Editing a nanobody against Rhizobium RepC

The target is RepC, a plasmid replication protein from Rhizobium, and the sequence here may be just one domain of it. The binding site is made of helical surfaces and adjoining loops.

Target: MSPGVKPSKPDKPKVEPLKAFSIGVMLKACQQLADYGPGGAVGSWRDLMSAAVVVRSMLGISPSAYQDACEVMGPENAAVAVGCILERANLINSPGVYLRDLTRRAERDQFSLGPVIMALLRNNGGRLLQVV

Starting nanobody: QVQLVETGGGLVQAGGSLRLSCAASGSTRIILAMGWFRQAPGKEREFVATILRFAGITYYADSVKGRFTISRDNGKNMVYLQMHSLKPEDTAIYYCAASLRLRASRVSDYDYWGQGTQVTVSS

A model of the two together, with the target as the first chain:
Amino acid sequence: MSPGVKPSKPDKPKVEPLKAFSIGVMLKACQQLADYGPGGAVGSWRDLMSAAVVVRSMLGISPSAYQDACEVMGPENAAVAVGCILERANLINSPGVYLRDLTRRAERDQFSLGPVIMALLRNNGGRLLQVV
Amino acid sequence: QVQLVETGGGLVQAGGSLRLSCAASGSTRIILAMGWFRQAPGKEREFVATILRFAGITYYADSVKGRFTISRDNGKNMVYLQMHSLKPEDTAIYYCAASLRLRASRVSDYDYWGQGTQVTVSS
């Protein structure tokens, strides 16, 4: 029988900061996105947003779905969301529907990119299973 | 867990046409790109064409543009390579390949490969 009181937590969740991620963190999480930057690389947030437009088209995501995401979460975060969808594309049946759902959840403050980025960083950091 | 089977190879005269087919089976829902590569004797396997799953965007090697067309059926389990104006330089083993990523032209981008089908173009 363990005595124990968990440390108390606030009853109300704090609003999570919705900050743009650094370009370095983003590239480690969303490695595939870099291939679609100008000259085959991404070296800036502008490059990342350009790559996201290309990738959005390749994923069949409509311009209106992407524009709605940009308006709700900002253009940098929308680009990152596309990068996350790309990393998970083999698990997603309809990327356009998926992005619209993320956008609706973001409108209700029920979505944050942070946990998605952290999960991708765990999967991608140092795990190179194939070289050929 | 994806198997690819090519059919349609054979002998054809220069200037002729041939259609290759690739049937995918198994866990095909995870495939995000399908393509064709070829390997002539003594050469490295080289990119020919690819088609992406969602938007159906196609890419071609410069050497085949305007002569070859890649396509798929609505189910996304069959991919075809229609070849026209064949040249002796097109002689090779043609491989169907599938990728779990949206990538186009590098051999290393592709995770699954068929056994290949021979295409021979005589002058």

Numbering runs sequentially along each chain, with no antibody scheme. The site includes the target's helical Q32, D35, Y36, M58, L59, L86 and P95, plus a loop from A89 to N93. All structures and binding effects here are computed rather than measured, and may be mistaken. Every edit is to the binder, and each round starts from, and is compared with, the best design so far.

1. L52→V and I57→L alter two CDR2 residues that rest against the target's M58. The pair is predicted to be harmless but no help, and is not kept. L57 still meets M58, V52 only grazes it, and binder R103 gains contact with the target's Y36, including a backbone hydrogen bond. Small losses and gains may cancel.

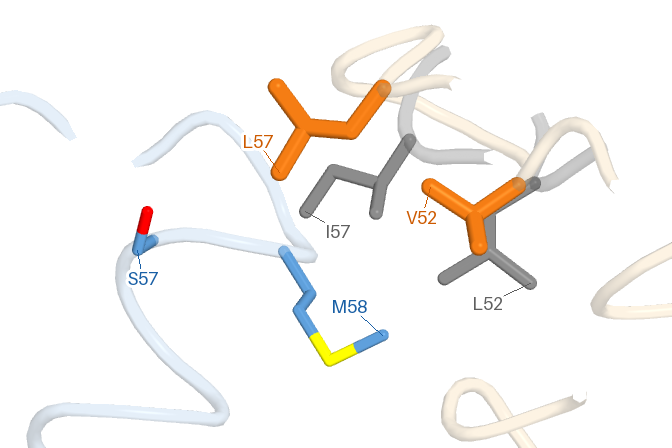
L52→V and I57→L near target S57 and M58, with old side chains gray, new ones orange and target residues blue. Here and below, any dashes link polar atoms that lie close in one sampled model; the text counts only contacts that most of the models share.

2. L102→Y changes a CDR3 leucine that lies against the target's L59 and L86 and hydrogen-bonds to Y36 through its backbone. It scores below the best design so far and is dropped. The model cannot place this variant reliably. Tyrosine's rigid, polar-tipped ring may fit this hydrophobic patch poorly.

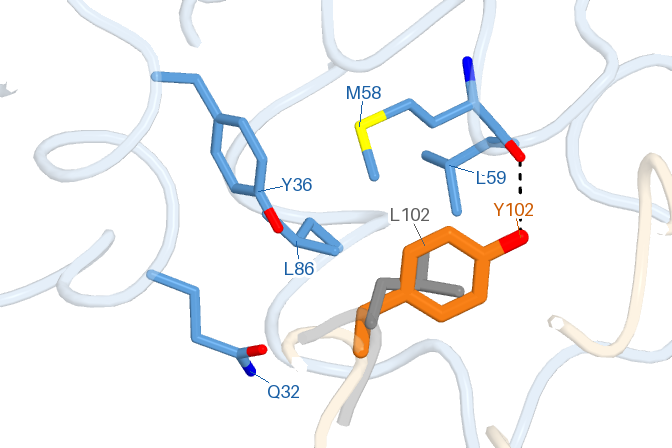
L102→Y with target Y36, M58, L59 and L86.

3. L102→G removes that same side chain from beside the target's L59 and L86. This is predicted to be harmful, so leucine stays. Again the binding pose is uncertain. With both a larger and a smaller residue behind, the patch seems to favor leucine's size and shape.

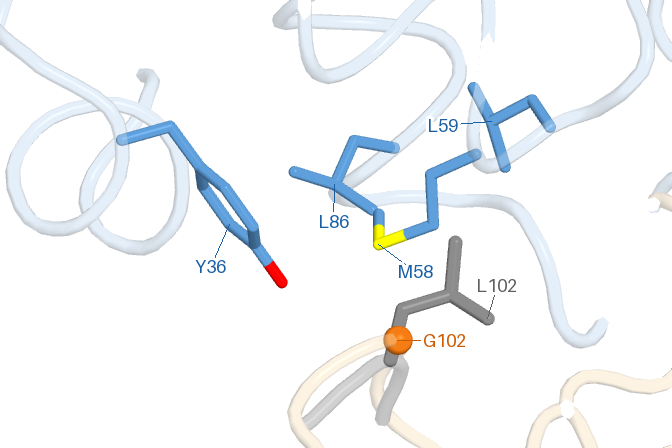
L102→G with target Y36, M58, L59 and L86.

4. R29→F in CDR1 comes with Y59→I in CDR2. The old arginine just brushes the target's N90, and the tyrosine its M58. The variant comes out far ahead in the prediction, and both edits carry forward. F29 lies against target N90 and L91, while I59 has no lasting contact. Binder I30 gains a backbone-to-backbone hydrogen bond with N90 and reaches L91 and I92. The ring plausibly seats CDR1 against this loop, though this round alone cannot separate the edits.

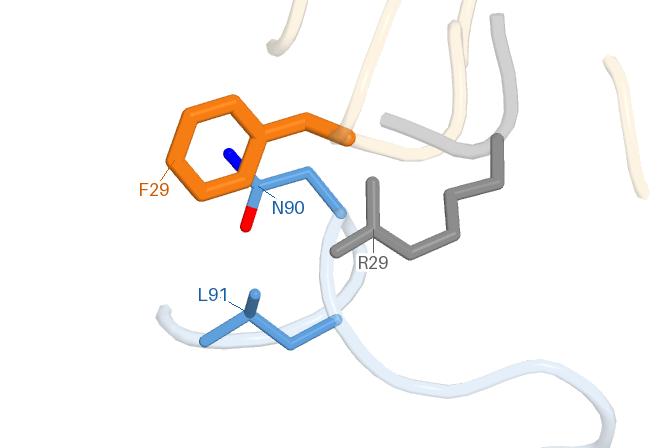
R29→F with target N90 and L91, the old binder overlaid on the new pose.

5. I30→V shortens a CDR1 residue that spans the target's N90 to N93, and L100→I reshapes a CDR3 residue that skims N90. Together they underperform in silico and are discarded. V30 keeps the backbone bond and contact with N90 but loses L91, I92 and N93. I100 sits more firmly against N90, which may not make up for the shorter reach at 30.

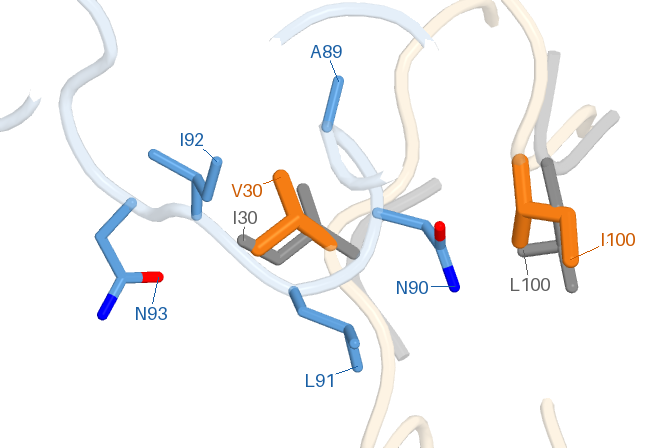
I30→V and L100→I along the target's A89 to N93 loop.

6. L102→V and R103→M both fall in CDR3. The leucine now contacts the target's M58, L59 and L86, and the arginine forms a salt bridge with D35. By the model, this variant is less likely to bind, and it is set aside. V102 misses L59, and neutral M103 trades the salt bridge for contact with Y36 and M58. Either loss could be responsible.

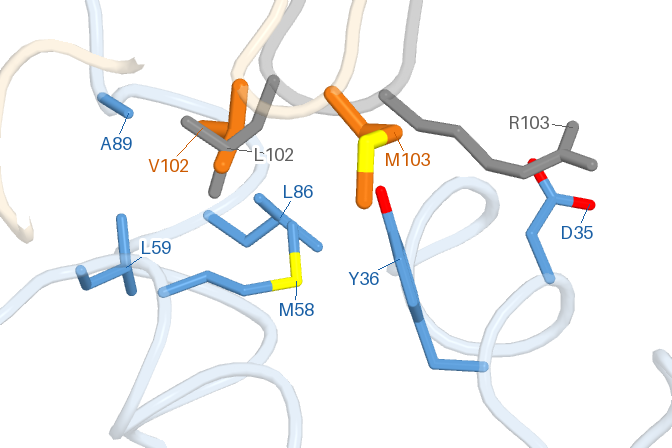
L102→V and R103→M with target D35, Y36, M58, L59 and L86.

7. R103→W and R106→Y put aromatics in place of two CDR3 arginines, the first paired with the target's D35 and the second without a regular partner. The result scores far below the best design so far, so both arginines remain. No trustworthy pose emerges. Losing the charge opposite D35 is a reasonable suspect, but is not isolated here.

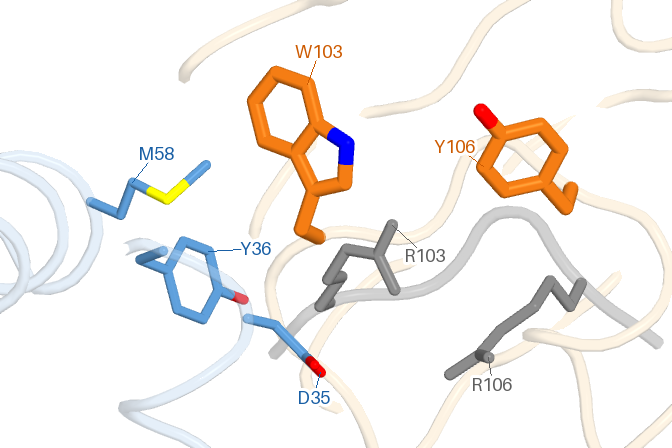
R103→W and R106→Y with target D35, Y36 and M58.

8. L32→F enlarges a CDR1 residue touching the target's A89 and N90, while A55→G strips a CDR2 methyl group from beside M58. The combination is predicted to be very harmful and goes no further. Its placement is too uncertain to read contacts from. Crowding at 32 and a looser loop at 55 are both possible.

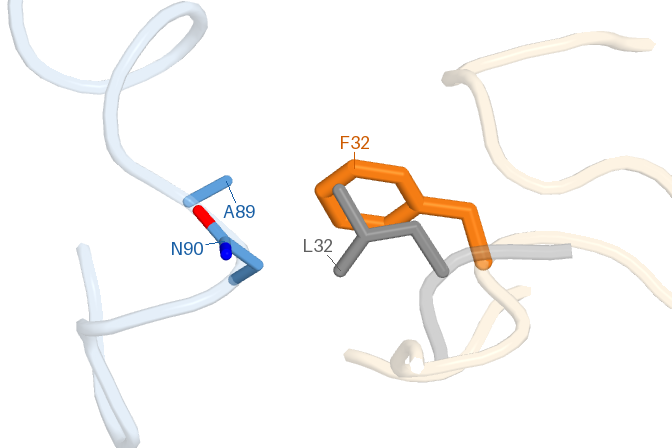
L32→F with target A89 and N90.

9. R103→W, again replacing the partner of the target's D35, now comes with R106→K at a position with no consistent contact. This variant falls far behind in the prediction and is dropped. W103 lies against target Y36 and M58 and makes a backbone hydrogen bond to Y36, but the salt bridge is gone, and binder I57 leaves M58. Since K106 keeps its charge and stays off the target, tryptophan is the likelier cause.

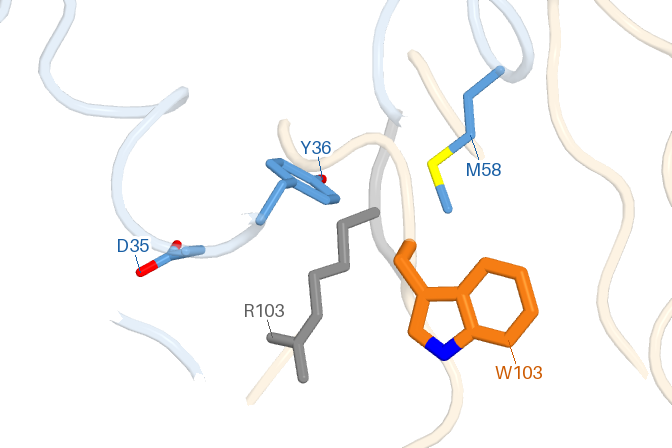
R103→W with target D35, Y36 and M58.

10. F29→S swaps the ring against the target's N90 and L91 for a small polar group. The edit underperforms in silico, so phenylalanine stays. S29 hardly reaches N90, and binder I30 loses its backbone-to-backbone bond with N90 and its contact with L91 and I92. This reverses the CDR1 gains of round 4, supporting the idea that F29 positions its neighbor.

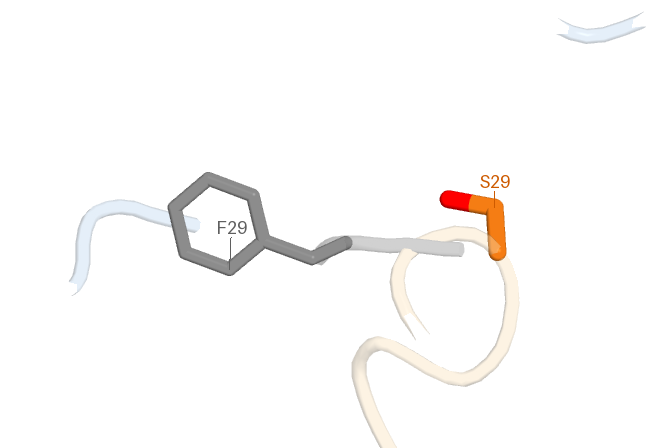
F29→S, with the old binder overlaid on the new pose.

11. R106→N removes a CDR3 charge that has no stable partner on the target. It scores level with the best design so far and is not adopted. N106 makes no lasting contact either. This charge appears dispensable, which points further toward position 103 in rounds 7 and 9.

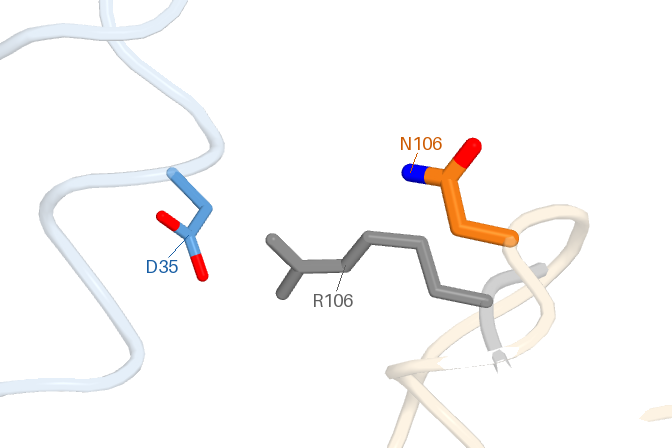
R106→N with target D35.

12. R101→G removes a long CDR3 side chain that leans on the target's Q32. The edit is predicted to be helpful and is carried forward. G101 has no regular contact itself, but binder I30 and L100 each gain a backbone hydrogen bond to target N90, while binder L32 loses touch with N90. Glycine's flexibility may let the loops settle more favorably around that asparagine.

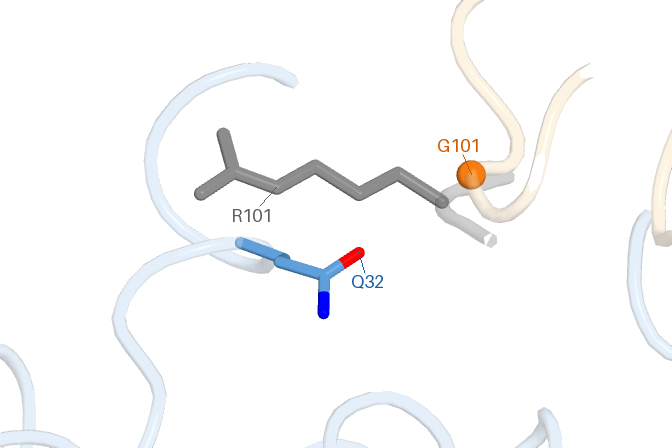
R101→G with target Q32.

13. L52→Y and I57→T make two CDR2 residues against the target's M58 more polar. The model finds this variant much less likely to bind, and it is discarded. Y52 still meets M58, but T57 does not. Methionine may suit the aliphatic pair better, although the ring's bulk and the lost contact cannot be told apart.

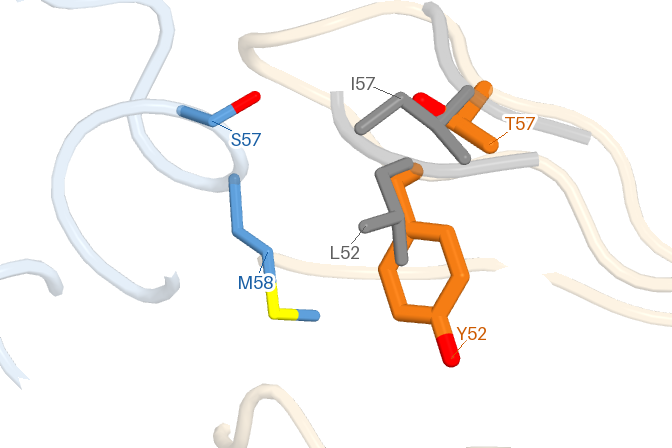
L52→Y and I57→T with target S57 and M58.

14. F29→R and I30→L change the CDR1 pair that covers the target's N90 to N93, with I30 also hydrogen-bonded to N90. They come out far behind in the prediction, and neither is kept. The model finds no dependable pose. Losing the ring probably contributes, and leucine's own effect remains unknown.

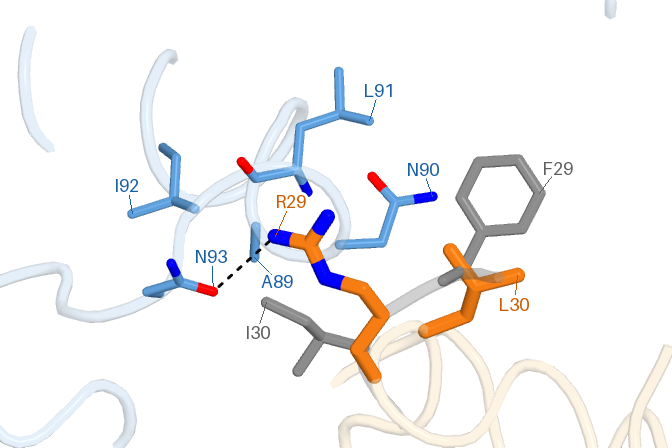
F29→R and I30→L along the target's A89 to N93 loop.

15. F54→V shrinks the CDR2 ring against the target's L59 and P95. Alongside it, R103→N replaces the arginine that pairs with D35 and bonds to Y36 through its backbone. The variant underperforms badly in silico and is dropped. Its pose is unreliable, but giving up hydrophobic bulk, the charge, or both could explain the result.

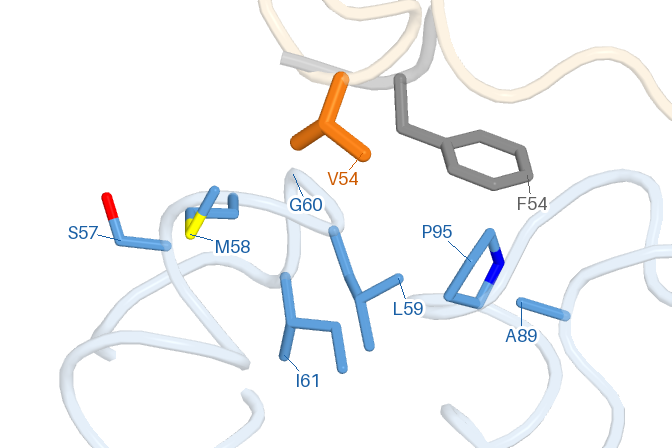
F54→V near target M58, L59, A89 and P95, with the variant overlaid on the earlier design's pose.

16. I59→Y restores the original CDR2 tyrosine, and A104→V enlarges a CDR3 residue. Neither old side chain consistently touches the target. This pair scores above the best design so far, and both edits are kept. Y59 grazes target M58, V104 stays off the target, and binder I57 loses its M58 contact. These contacts do not explain the gain, and neither edit can be credited alone.

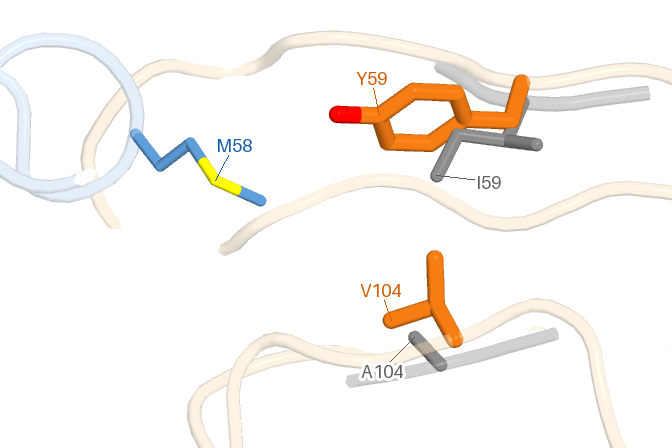
I59→Y and A104→V with target M58.

17. F29→R replaces the ring against the target's N90 and L91, while S105→A alters a CDR3 residue with no lasting contact. The pair is predicted to be strongly harmful and is not kept. R29 only skims N90, L91 and N93, and binder I30 loses its hydrogen bonds to N90 and its contact with L91. A105 stays off the target, so the likely cause is the missing ring, as in round 10.

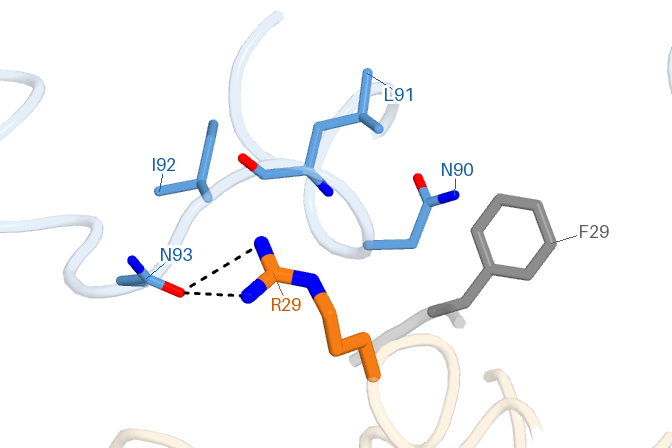
F29→R with target N90, L91, I92 and N93.

The overall best is the round 16 design, which differs from the start by R29→F, R101→G and A104→V. It comes out far ahead of the start in the prediction, with moderate confidence in its interface.

Final nanobody: QVQLVETGGGLVQAGGSLRLSCAASGSTFIILAMGWFRQAPGKEREFVATILRFAGITYYADSVKGRFTISRDNGKNMVYLQMHSLKPEDTAIYYCAASLGLRVSRVSDYDYWGQGTQVTVSS

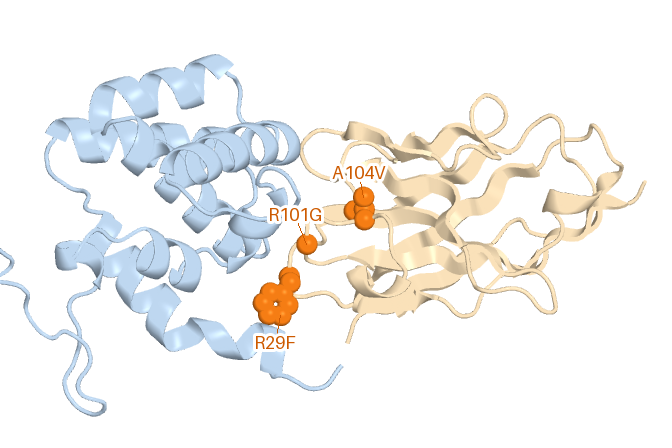
The final complex, with the target pale blue, the binder pale orange and side chains that differ from the start as orange spheres.

Against the target's N90 to N93 loop, the predictions favor phenylalanine at binder position 29 and isoleucine at 30, with backbone hydrogen bonds from binder 30 and 100 to N90. Glycine at 101 appears to help those bonds form. The hydrophobic patch of target M58, L59 and L86 prefers leucine at binder 102, and target D35 seems to want the positive charge of binder R103, though every replacement there came with another edit.

The favored design also keeps binder L32 against target A89, binder L52 and A55 against M58, and binder F54 against L59 and P95, all on evidence from paired edits only. Binder 106 tolerates losing its charge. The predictions argue against serine or arginine at 29, tyrosine or glycine at 102, the more polar pairing at 52 and 57, and trading the salt bridge at 103 for hydrophobic contact.